Changing a nanobody's loops against prefoldin subunit beta

The surface this nanobody covered was helical and largely polar, lined with glutamates, glutamines and serines, with a few arginines and hydrophobic side chains among them. It belongs to prefoldin subunit beta from Candidatus Pacearchaeota, and the sequence used may be only one domain of the protein. Every structure and binding outcome here was computed, and none was measured.

Target: MDQEKIQELQVLERNLQNFSMQRQAFQMELNEAENALNEIKNSSSDIYKMTGTIMIKADKEKTVKELEEKKKLLEMRISSIEKQESLVSSNAEKIRKEIEKDKK

Starting nanobody: QVQLAESGGGLVQPGGSLRLSCSASGGYSSLSRMGWYRQAPGKQRELVASISIAGSPDTNYADSVKGRFTISRDNVEKRVYLEMNNLKPEDTAVYYCNARTVFRDYWGQGTQVTVSS

Structure prediction before any mutation:
């Protein structure tokens, strides 16, 4: 009777898991960018970047700009995933309620 | 399968504060919502607060706790917190962590919160 609805829920569950994993990965990248920004802003020390096998002094202002741009991009990607998660979750809840009604 | 571990309960005087924590393992990416329910002796279990895990944060509070309790989530650490301020004797109960997946609800074992002089 509800086998088709159960199969739909299984698809939605996989989609939710995939979106959640993607969001978690982007959130970790965002946290790393925020930590780097805080370290640069809270320190008067020079910063360095690896170029090949050597360390070269990096431009603090350019690095802050790049990190801020990366932060904005990650925030947009996370927001997009959150919208997709909300749609999947809403659809799953509707189907779950339909199954519960049919159990009477 | 989702496994829930609660912490942070205890004895506190009226007007005090407690912070409950619930960690979820074994299926966090499948969760749509997490929350806290409570049950006082002789009463039915009631919703205290819930928050969406999927999507943007969406919170829901019982009228009796609005303005005093705050629910929050940390999707990286896979935890949900309940900050309880201005505690009253009527807040005394066993507080249960709840996690909802597409298919079912999961419950923690509960943590006792006692508000007494």

Numbering is sequential along each chain and follows no antibody scheme. All changes were made in the nanobody, each mutant being built on the running best and compared with it. The starting design had no reliable predicted pose.

1. For the mutant with serine 32 to leucine in CDR1, binding to the target probably improved greatly. A definite pose emerged, with Leu32 against the target's Ser89 and Glu93. Leucine presumably offered enough nonpolar surface to cover the carbon portions of those polar side chains. This became the running best.

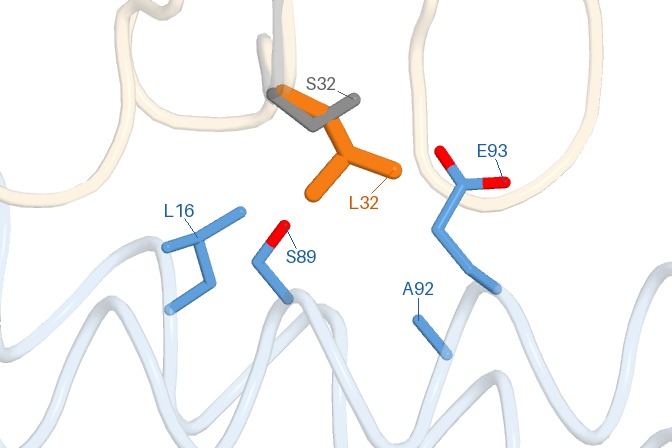
Serine 32 to leucine near target Leu16, Ser89, Ala92 and Glu93, with the old side chain gray, the new one orange and target residues blue. Dashes in these pictures mark polar contacts in a single prediction; the description keeps to bonds found in a majority of the models.

2. In comparison to the running best, the binder carrying serine 30 to aspartate and aspartate 105 to valine showed a large loss of predicted affinity. No dependable pose remained. Ser30 had touched target Glu13 and hydrogen-bonded to Gln17, so aspartate there may have been repelled by the glutamate. In CDR3, valine could not replace Asp105's salt bridge to target Arg96. Either change could have been responsible.

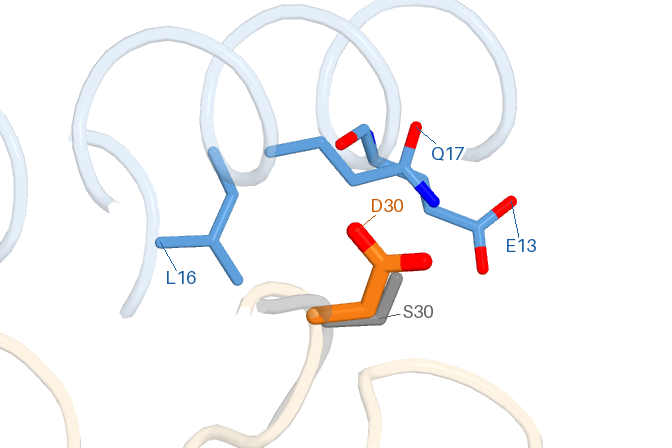
Serine 30 to aspartate, overlaid on the earlier pose, with target Glu13, Leu16 and Gln17.

3. Swapping arginine 104 to aspartate left the binder with about the same predicted affinity as the running best. Arg104 had only grazed target Arg96, and aspartate made no consistent contact. This CDR3 position seemed too peripheral for charge to matter much, and the change was not kept.

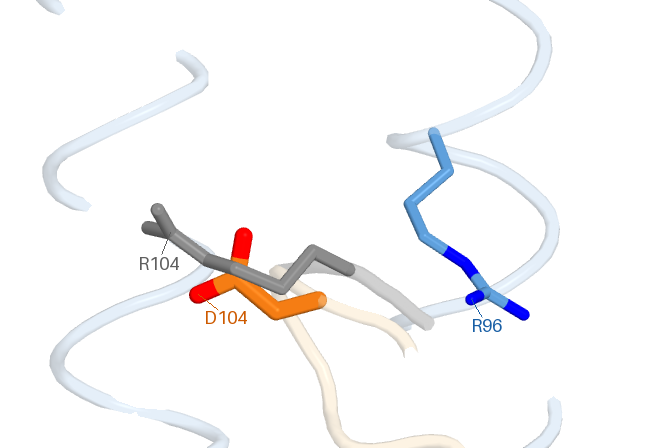
Arginine 104 to aspartate, shown with target Arg96.

4. Against the target, serine 29 to histidine with serine 56 to proline made for a better predicted binder. Ser29 had touched only target Gln17, whereas the larger histidine lay against Gln17, Ser20, Met21 and Gln24, hydrogen-bonding to Ser20 and Gln24. In CDR2, proline traded Ser56's hydrogen bond to target Glu82 for packing against it, perhaps also stiffening the loop. The nanobody's Val76 gained a backbone hydrogen bond to target Gln24, while its Asp105 salt bridge disappeared. Credit could not be divided, and both changes were carried forward.

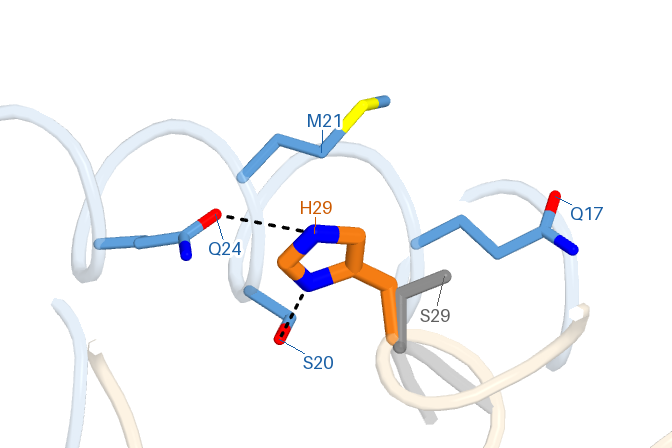
Serine 29 to histidine beside target Gln17, Ser20, Met21 and Gln24.

5. With threonine 101 to serine, binding probably stayed about the same. Threonine had brushed target Arg96, and serine hydrogen-bonded to it through the backbone. The nanobody's Arg100 and Asp105 also formed salt bridges to target Glu93 and Arg96, respectively. These extra contacts brought no evident benefit, so threonine stayed.

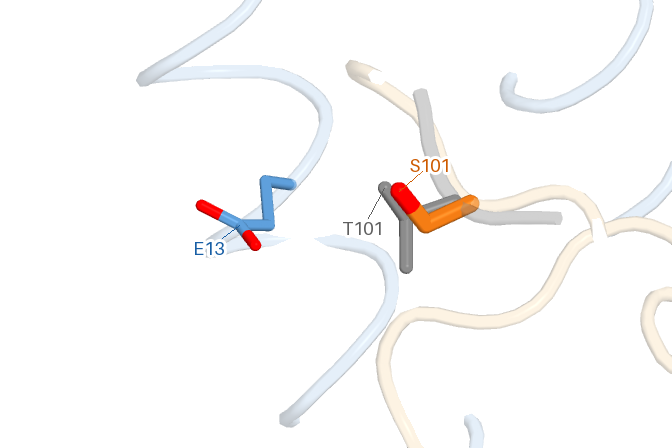
Threonine 101 to serine, shown with target Glu13.

6. Compared with the running best, the mutant carrying phenylalanine 103 to leucine and arginine 104 to aspartate showed essentially no change in modelled affinity. Phe103 had rested on target Leu9, Gln10 and Glu13, and leucine retained Leu9 and Glu13, suggesting that an aromatic ring was unnecessary. Position 104 stayed clear of the target, and the same two salt bridges appeared. The pair was not adopted.

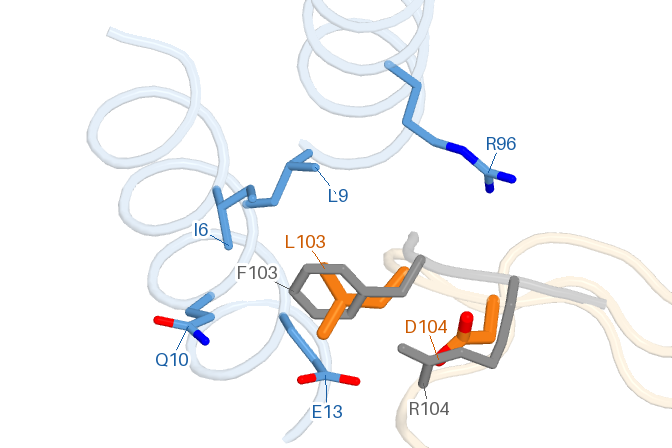
Phenylalanine 103 to leucine and arginine 104 to aspartate, with target Ile6, Leu9, Gln10, Glu13 and Arg96.

7. With leucine 32 to phenylalanine and glycine 55 to asparagine swapped in, the nanobody ended up a much weaker predicted binder. It had no trustworthy pose. Leu32 had sat on target Ser89, and Gly55's backbone had hydrogen-bonded to target Glu85. The ring may have fitted poorly, or the loop may have needed a backbone shape that glycine adopts most easily.

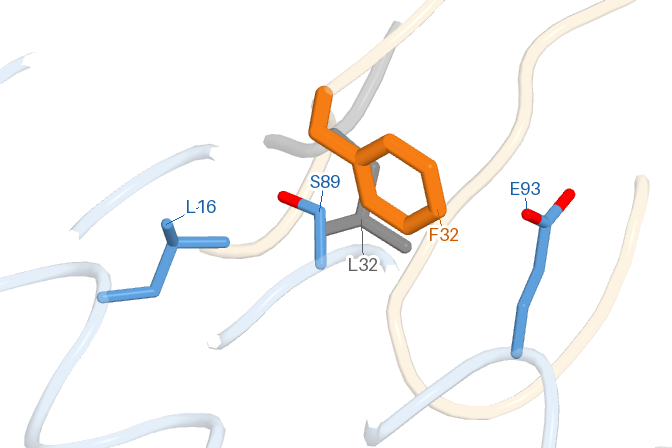
Leucine 32 to phenylalanine near target Leu16, Ser89 and Glu93.

8. Arginine 104 to aspartate, now alone on the current running best, made for a virtually unchanged binder in the prediction. Arginine had made no lasting contact, and aspartate just reached target Arg96. The nanobody's Arg100 bridged to target Glu93, again without a gain, and the running best stood.

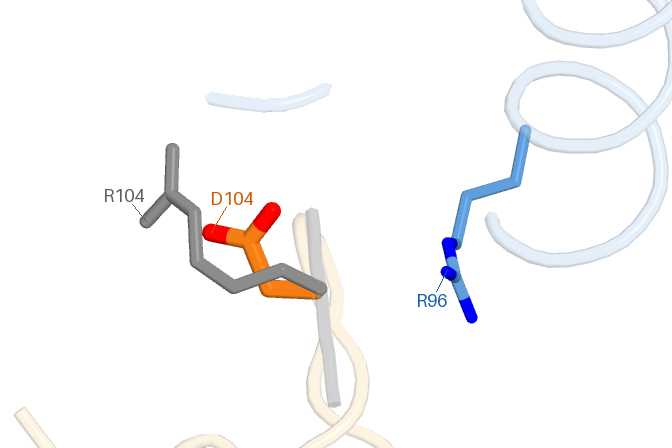
Arginine 104 to aspartate near target Arg96.

9. For the mutant with leucine 31 to alanine, phenylalanine 103 to leucine and arginine 104 to aspartate, binding probably improved. Position 31 skimmed target Leu16 both before and after, Leu103 kept all of phenylalanine's partners, and Asp104 grazed target Arg96. Mutant 6 differed only in lacking Ala31, which points to alanine as the deciding change in this combination. Less bulk may have let the loops settle: the nanobody's Leu32 reached target Glu93, Ala54 met Leu16, and Gly55's backbone bonded to Arg23, although Val102 left Ala92. All three changes entered the running best.

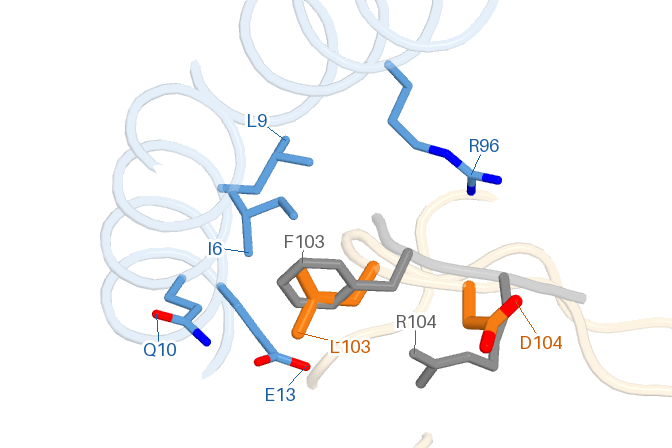
Phenylalanine 103 to leucine and arginine 104 to aspartate, beside target Ile6, Leu9, Gln10, Glu13 and Arg96.

10. Relative to the running best, the binder carrying threonine 101 to tyrosine and valine 102 to threonine showed a steep drop in predicted affinity. Position 101 kept its backbone bond to target Arg96. Val102 had packed against target Leu9 and Glu13, but the more polar threonine touched Glu13 and Ala92. The nanobody's His29 also lost target Gln17 and Ser20, so the disturbance apparently spread beyond CDR3. Both changes were dropped.

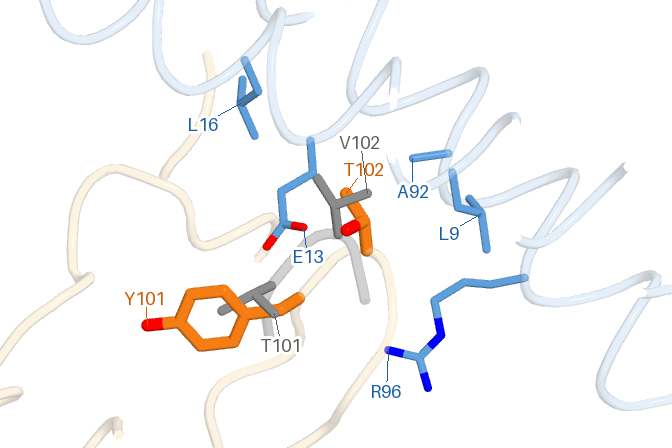
Valine 102 to threonine and threonine 101 to tyrosine, with target Leu9, Glu13, Leu16, Ala92 and Arg96.

11. Swapping arginine 100 to tryptophan, leucine 103 to aspartate and aspartate 104 to alanine produced a far weaker predicted binder. No credible pose was found. Arg100 had lain against target Glu93 and Arg96, forming a salt bridge with the former that tryptophan could not make. Aspartate 103 would put negative charge where leucine had covered target Leu9, Gln10 and Glu13. Asp104 had made little contact and seemed the least likely cause.

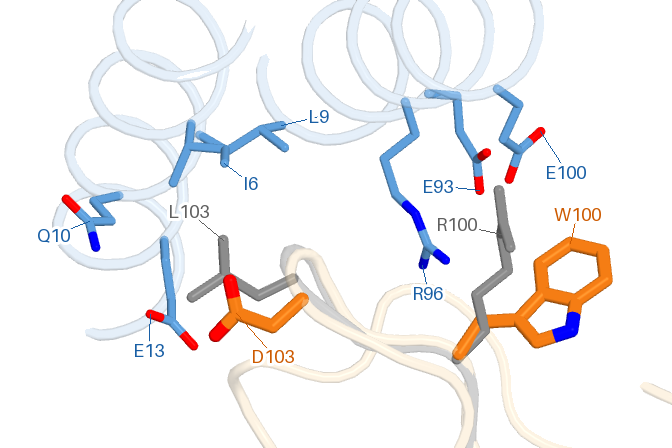
Arginine 100 to tryptophan and leucine 103 to aspartate, overlaid on the earlier pose, with target Ile6, Leu9, Gln10, Glu13, Glu93, Arg96 and Glu100.

12. Histidine 29 to phenylalanine with leucine 32 to isoleucine made for a worse predicted binder. Phenylalanine covered the same target residues as histidine but could not hydrogen-bond to Ser20. Isoleucine, which branches nearer the backbone, kept target Ser89 but lost Glu93, and the nanobody's Gly55 lost its bond to target Arg23. Similar size was apparently not enough at one or both positions.

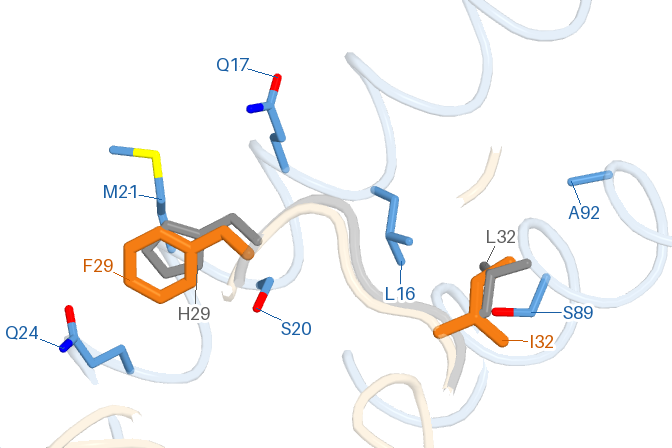
Histidine 29 to phenylalanine and leucine 32 to isoleucine, with target Leu16, Gln17, Ser20, Met21, Gln24, Ser89 and Ala92.

13. For the mutant with isoleucine 53 to leucine and glycine 55 to leucine, binding probably deteriorated sharply. The original backbones had hydrogen-bonded to target Arg23, with Gly55 also reaching Glu85. The pose shifted, leaving Leu53 just touching target Ser89 and Leu55 against Glu82 and Ser86. The nanobody's His29 lost its bond to target Ser20 and its packing on Met21 and Gln24. New salt bridges elsewhere evidently did not compensate.

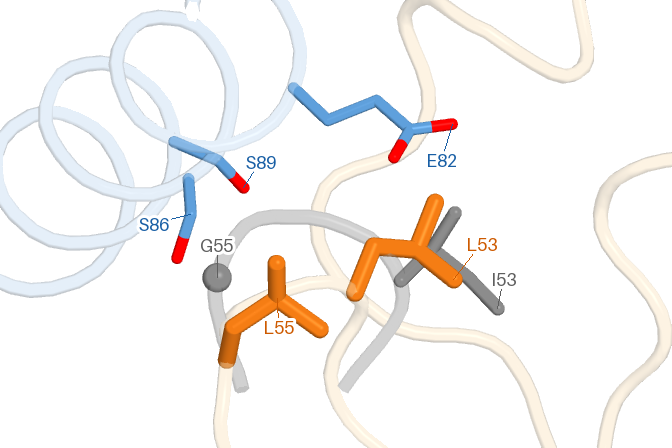
Glycine 55 to leucine and isoleucine 53 to leucine, with the old binder overlaid on the new pose, near target Glu82, Ser86 and Ser89.

14. Next to the running best, the binder carrying alanine 31 to proline and leucine 103 to tyrosine showed a large loss of computed affinity. Tyrosine kept leucine's target partners, while proline lost alanine's faint contact with target Leu16. CDR1 contacts rearranged, with His29 leaving target Gln17 and Ser20 for Glu13. Proline's constrained backbone may have distorted the loop, though tyrosine could not be ruled out.

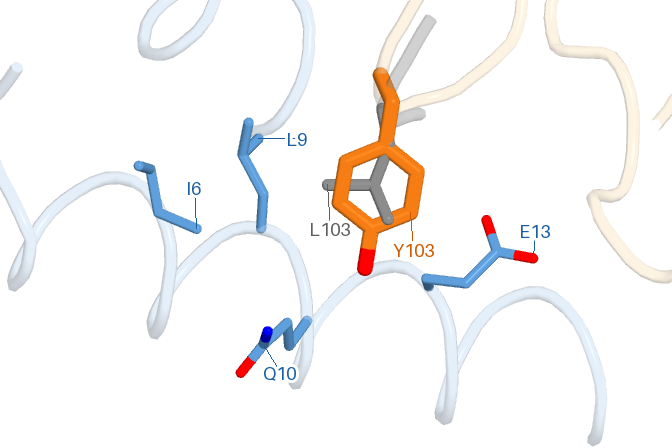
Leucine 103 to tyrosine beside target Ile6, Leu9, Gln10 and Glu13.

15. Once glycine 55 to alanine and aspartate 105 to serine were swapped in, the nanobody was predicted to bind far more weakly. It lacked a reliable pose. Gly55's backbone had bonded to target Arg23 and Glu85, where even a methyl group might have been awkward. Serine also removed Asp105's salt bridge to target Arg96, so the cause remained ambiguous.

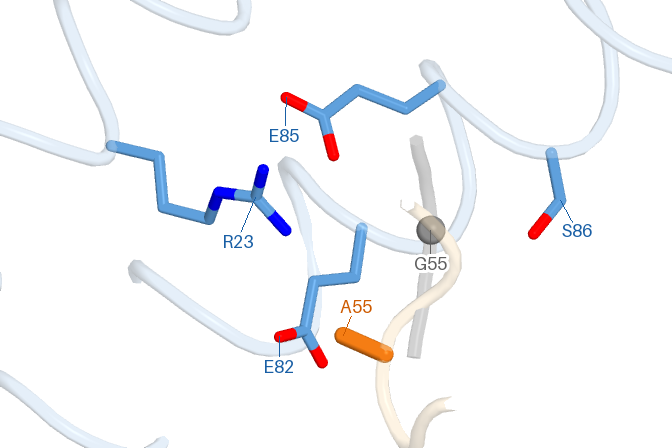
Glycine 55 to alanine, overlaid on the earlier pose, with target Arg23, Glu82, Glu85 and Ser86.

16. Against the target, serine 30 to asparagine, glycine 55 to isoleucine and arginine 100 to leucine made for a much worse modelled binder. Asn30 gave up serine's hydrogen bonds to target Glu13 and Gln17, only brushing Leu16 and Ser20. Leu100 kept target Arg96 but lost Glu93. Ile55 traded glycine's backbone bonds for contacts with target Glu82 and Ser86, and His29 lost the same contacts as in mutant 13. That resemblance suggested that bulk at 55 displaced the nanobody.

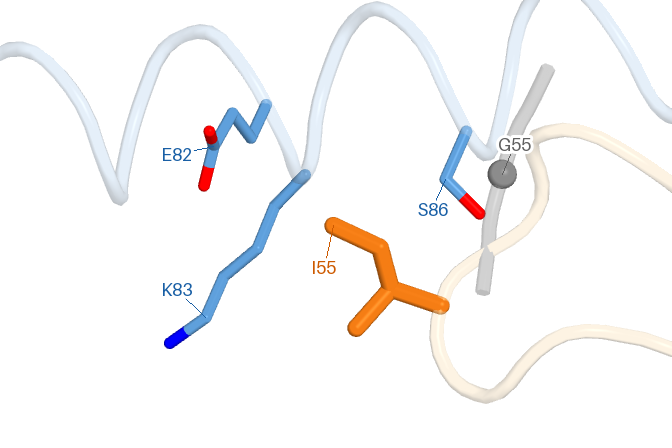
Glycine 55 to isoleucine, with the old binder overlaid on the new pose, near target Glu82, Lys83 and Ser86.

17. With leucine 32 to tyrosine, arginine 100 to histidine and valine 102 to leucine, binding probably fell a long way. Tyr32 left target Ser89 and Glu93 for Arg96, and His100 held no stable contact. Leu102 lost target Leu9 while adding Leu12, Leu16 and Ala92. The nanobody's Gly55 and Thr101 lost their backbone bonds to target Arg23 and Arg96, respectively, perhaps because the larger residues at 32 and 102 pushed it out of position.

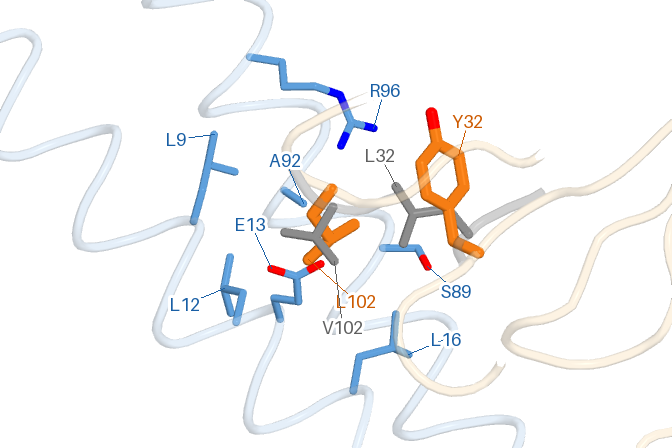
Valine 102 to leucine and leucine 32 to tyrosine, with target Leu9, Leu12, Glu13, Leu16, Ser89, Ala92 and Arg96.

18. In comparison to the running best, the mutant carrying leucine 32 to phenylalanine and isoleucine 53 to tyrosine showed much lower predicted affinity. The pose moved, and Phe32 made no consistent contact. Tyr53 lay against target Glu85 and Ser89, hydrogen-bonding to Glu85 in place of the old backbone bond to Arg23. The nanobody's Arg33 approached target Arg96 and its Asp58 approached Glu93, both potentially repulsive pairings, while His29 lost target Ser20 and Gln24.

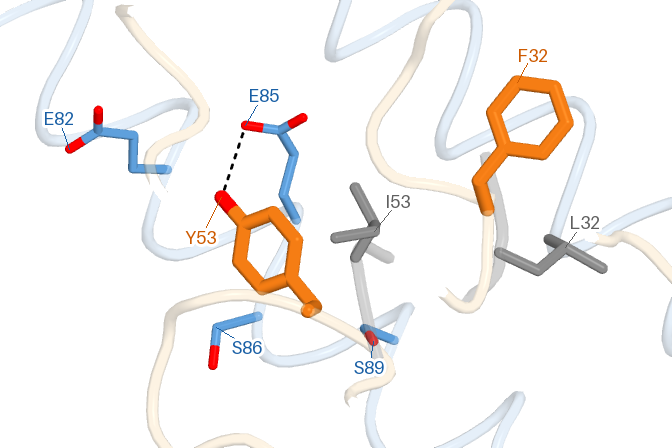
Isoleucine 53 to tyrosine and leucine 32 to phenylalanine, with the old binder overlaid on the new pose, near target Glu82, Glu85, Ser86 and Ser89.

19. Swapping arginine 100 to histidine alone left the nanobody predicted to bind much like the running best. Histidine packed against and hydrogen-bonded to target Glu93 and Arg96. Losing the salt bridge may have been offset by those bonds and by relief of the repulsion between two arginines. This change alone therefore did not explain mutant 17. Arginine was retained.

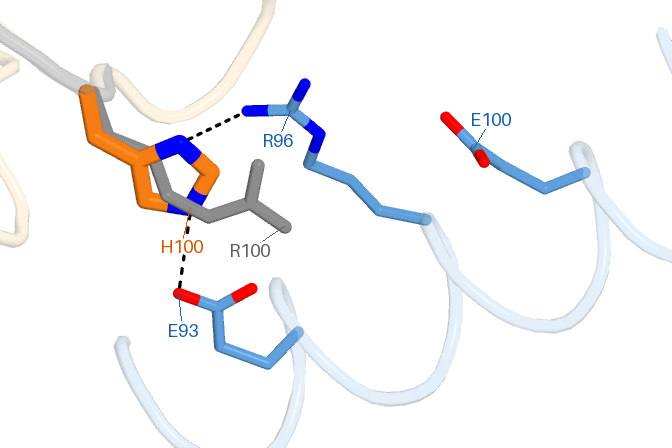
Arginine 100 to histidine beside target Glu93, Arg96 and Glu100.

The overall best was mutant 9, which had a confidently modelled interface and far better predicted binding than the start. It carried His29, Ala31, Leu32, Pro56, Leu103 and Asp104.

Final nanobody: QVQLAESGGGLVQPGGSLRLSCSASGGYHSALRMGWYRQAPGKQRELVASISIAGPPDTNYADSVKGRFTISRDNVEKRVYLEMNNLKPEDTAVYYCNARTVLDDYWGQGTQVTVSS

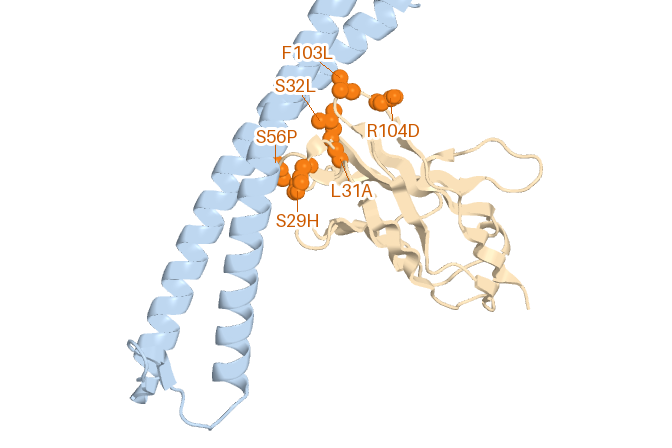
The final complex, with the target pale blue, the nanobody pale orange and side chains differing from the start as orange spheres.

In CDR1, the predictions favored leucine at 32 against target Ser89 and Glu93, the clearest single gain. They also favored a ring able to hydrogen-bond at 29, lying along target Gln17 to Gln24, a small hydroxyl at 30 for target Glu13 and Gln17, and alanine at 31.

In CDR2, they favored keeping Ile53 and Gly55, whose backbones bonded to target Arg23 and, for glycine, Glu85, with Pro56 against target Glu82. The framework contributed too, with Arg73 bridging to target Glu82 and Val76 meeting Gln24, Gln27 and Met28.

In CDR3, they favored valine at 102 and leucine or phenylalanine at 103, over target Leu9 and Glu13. Arginine or histidine at 100 suited target Glu93 and Arg96, and Asp105 paired with Arg96, while position 104 tolerated either charge.

The predictions argued against aromatics at 32, any side chain at 55, proline at 31, and negative charge at 30 or 103 beside target Glu13. Each of those came with other changes, so their individual costs remain uncertain.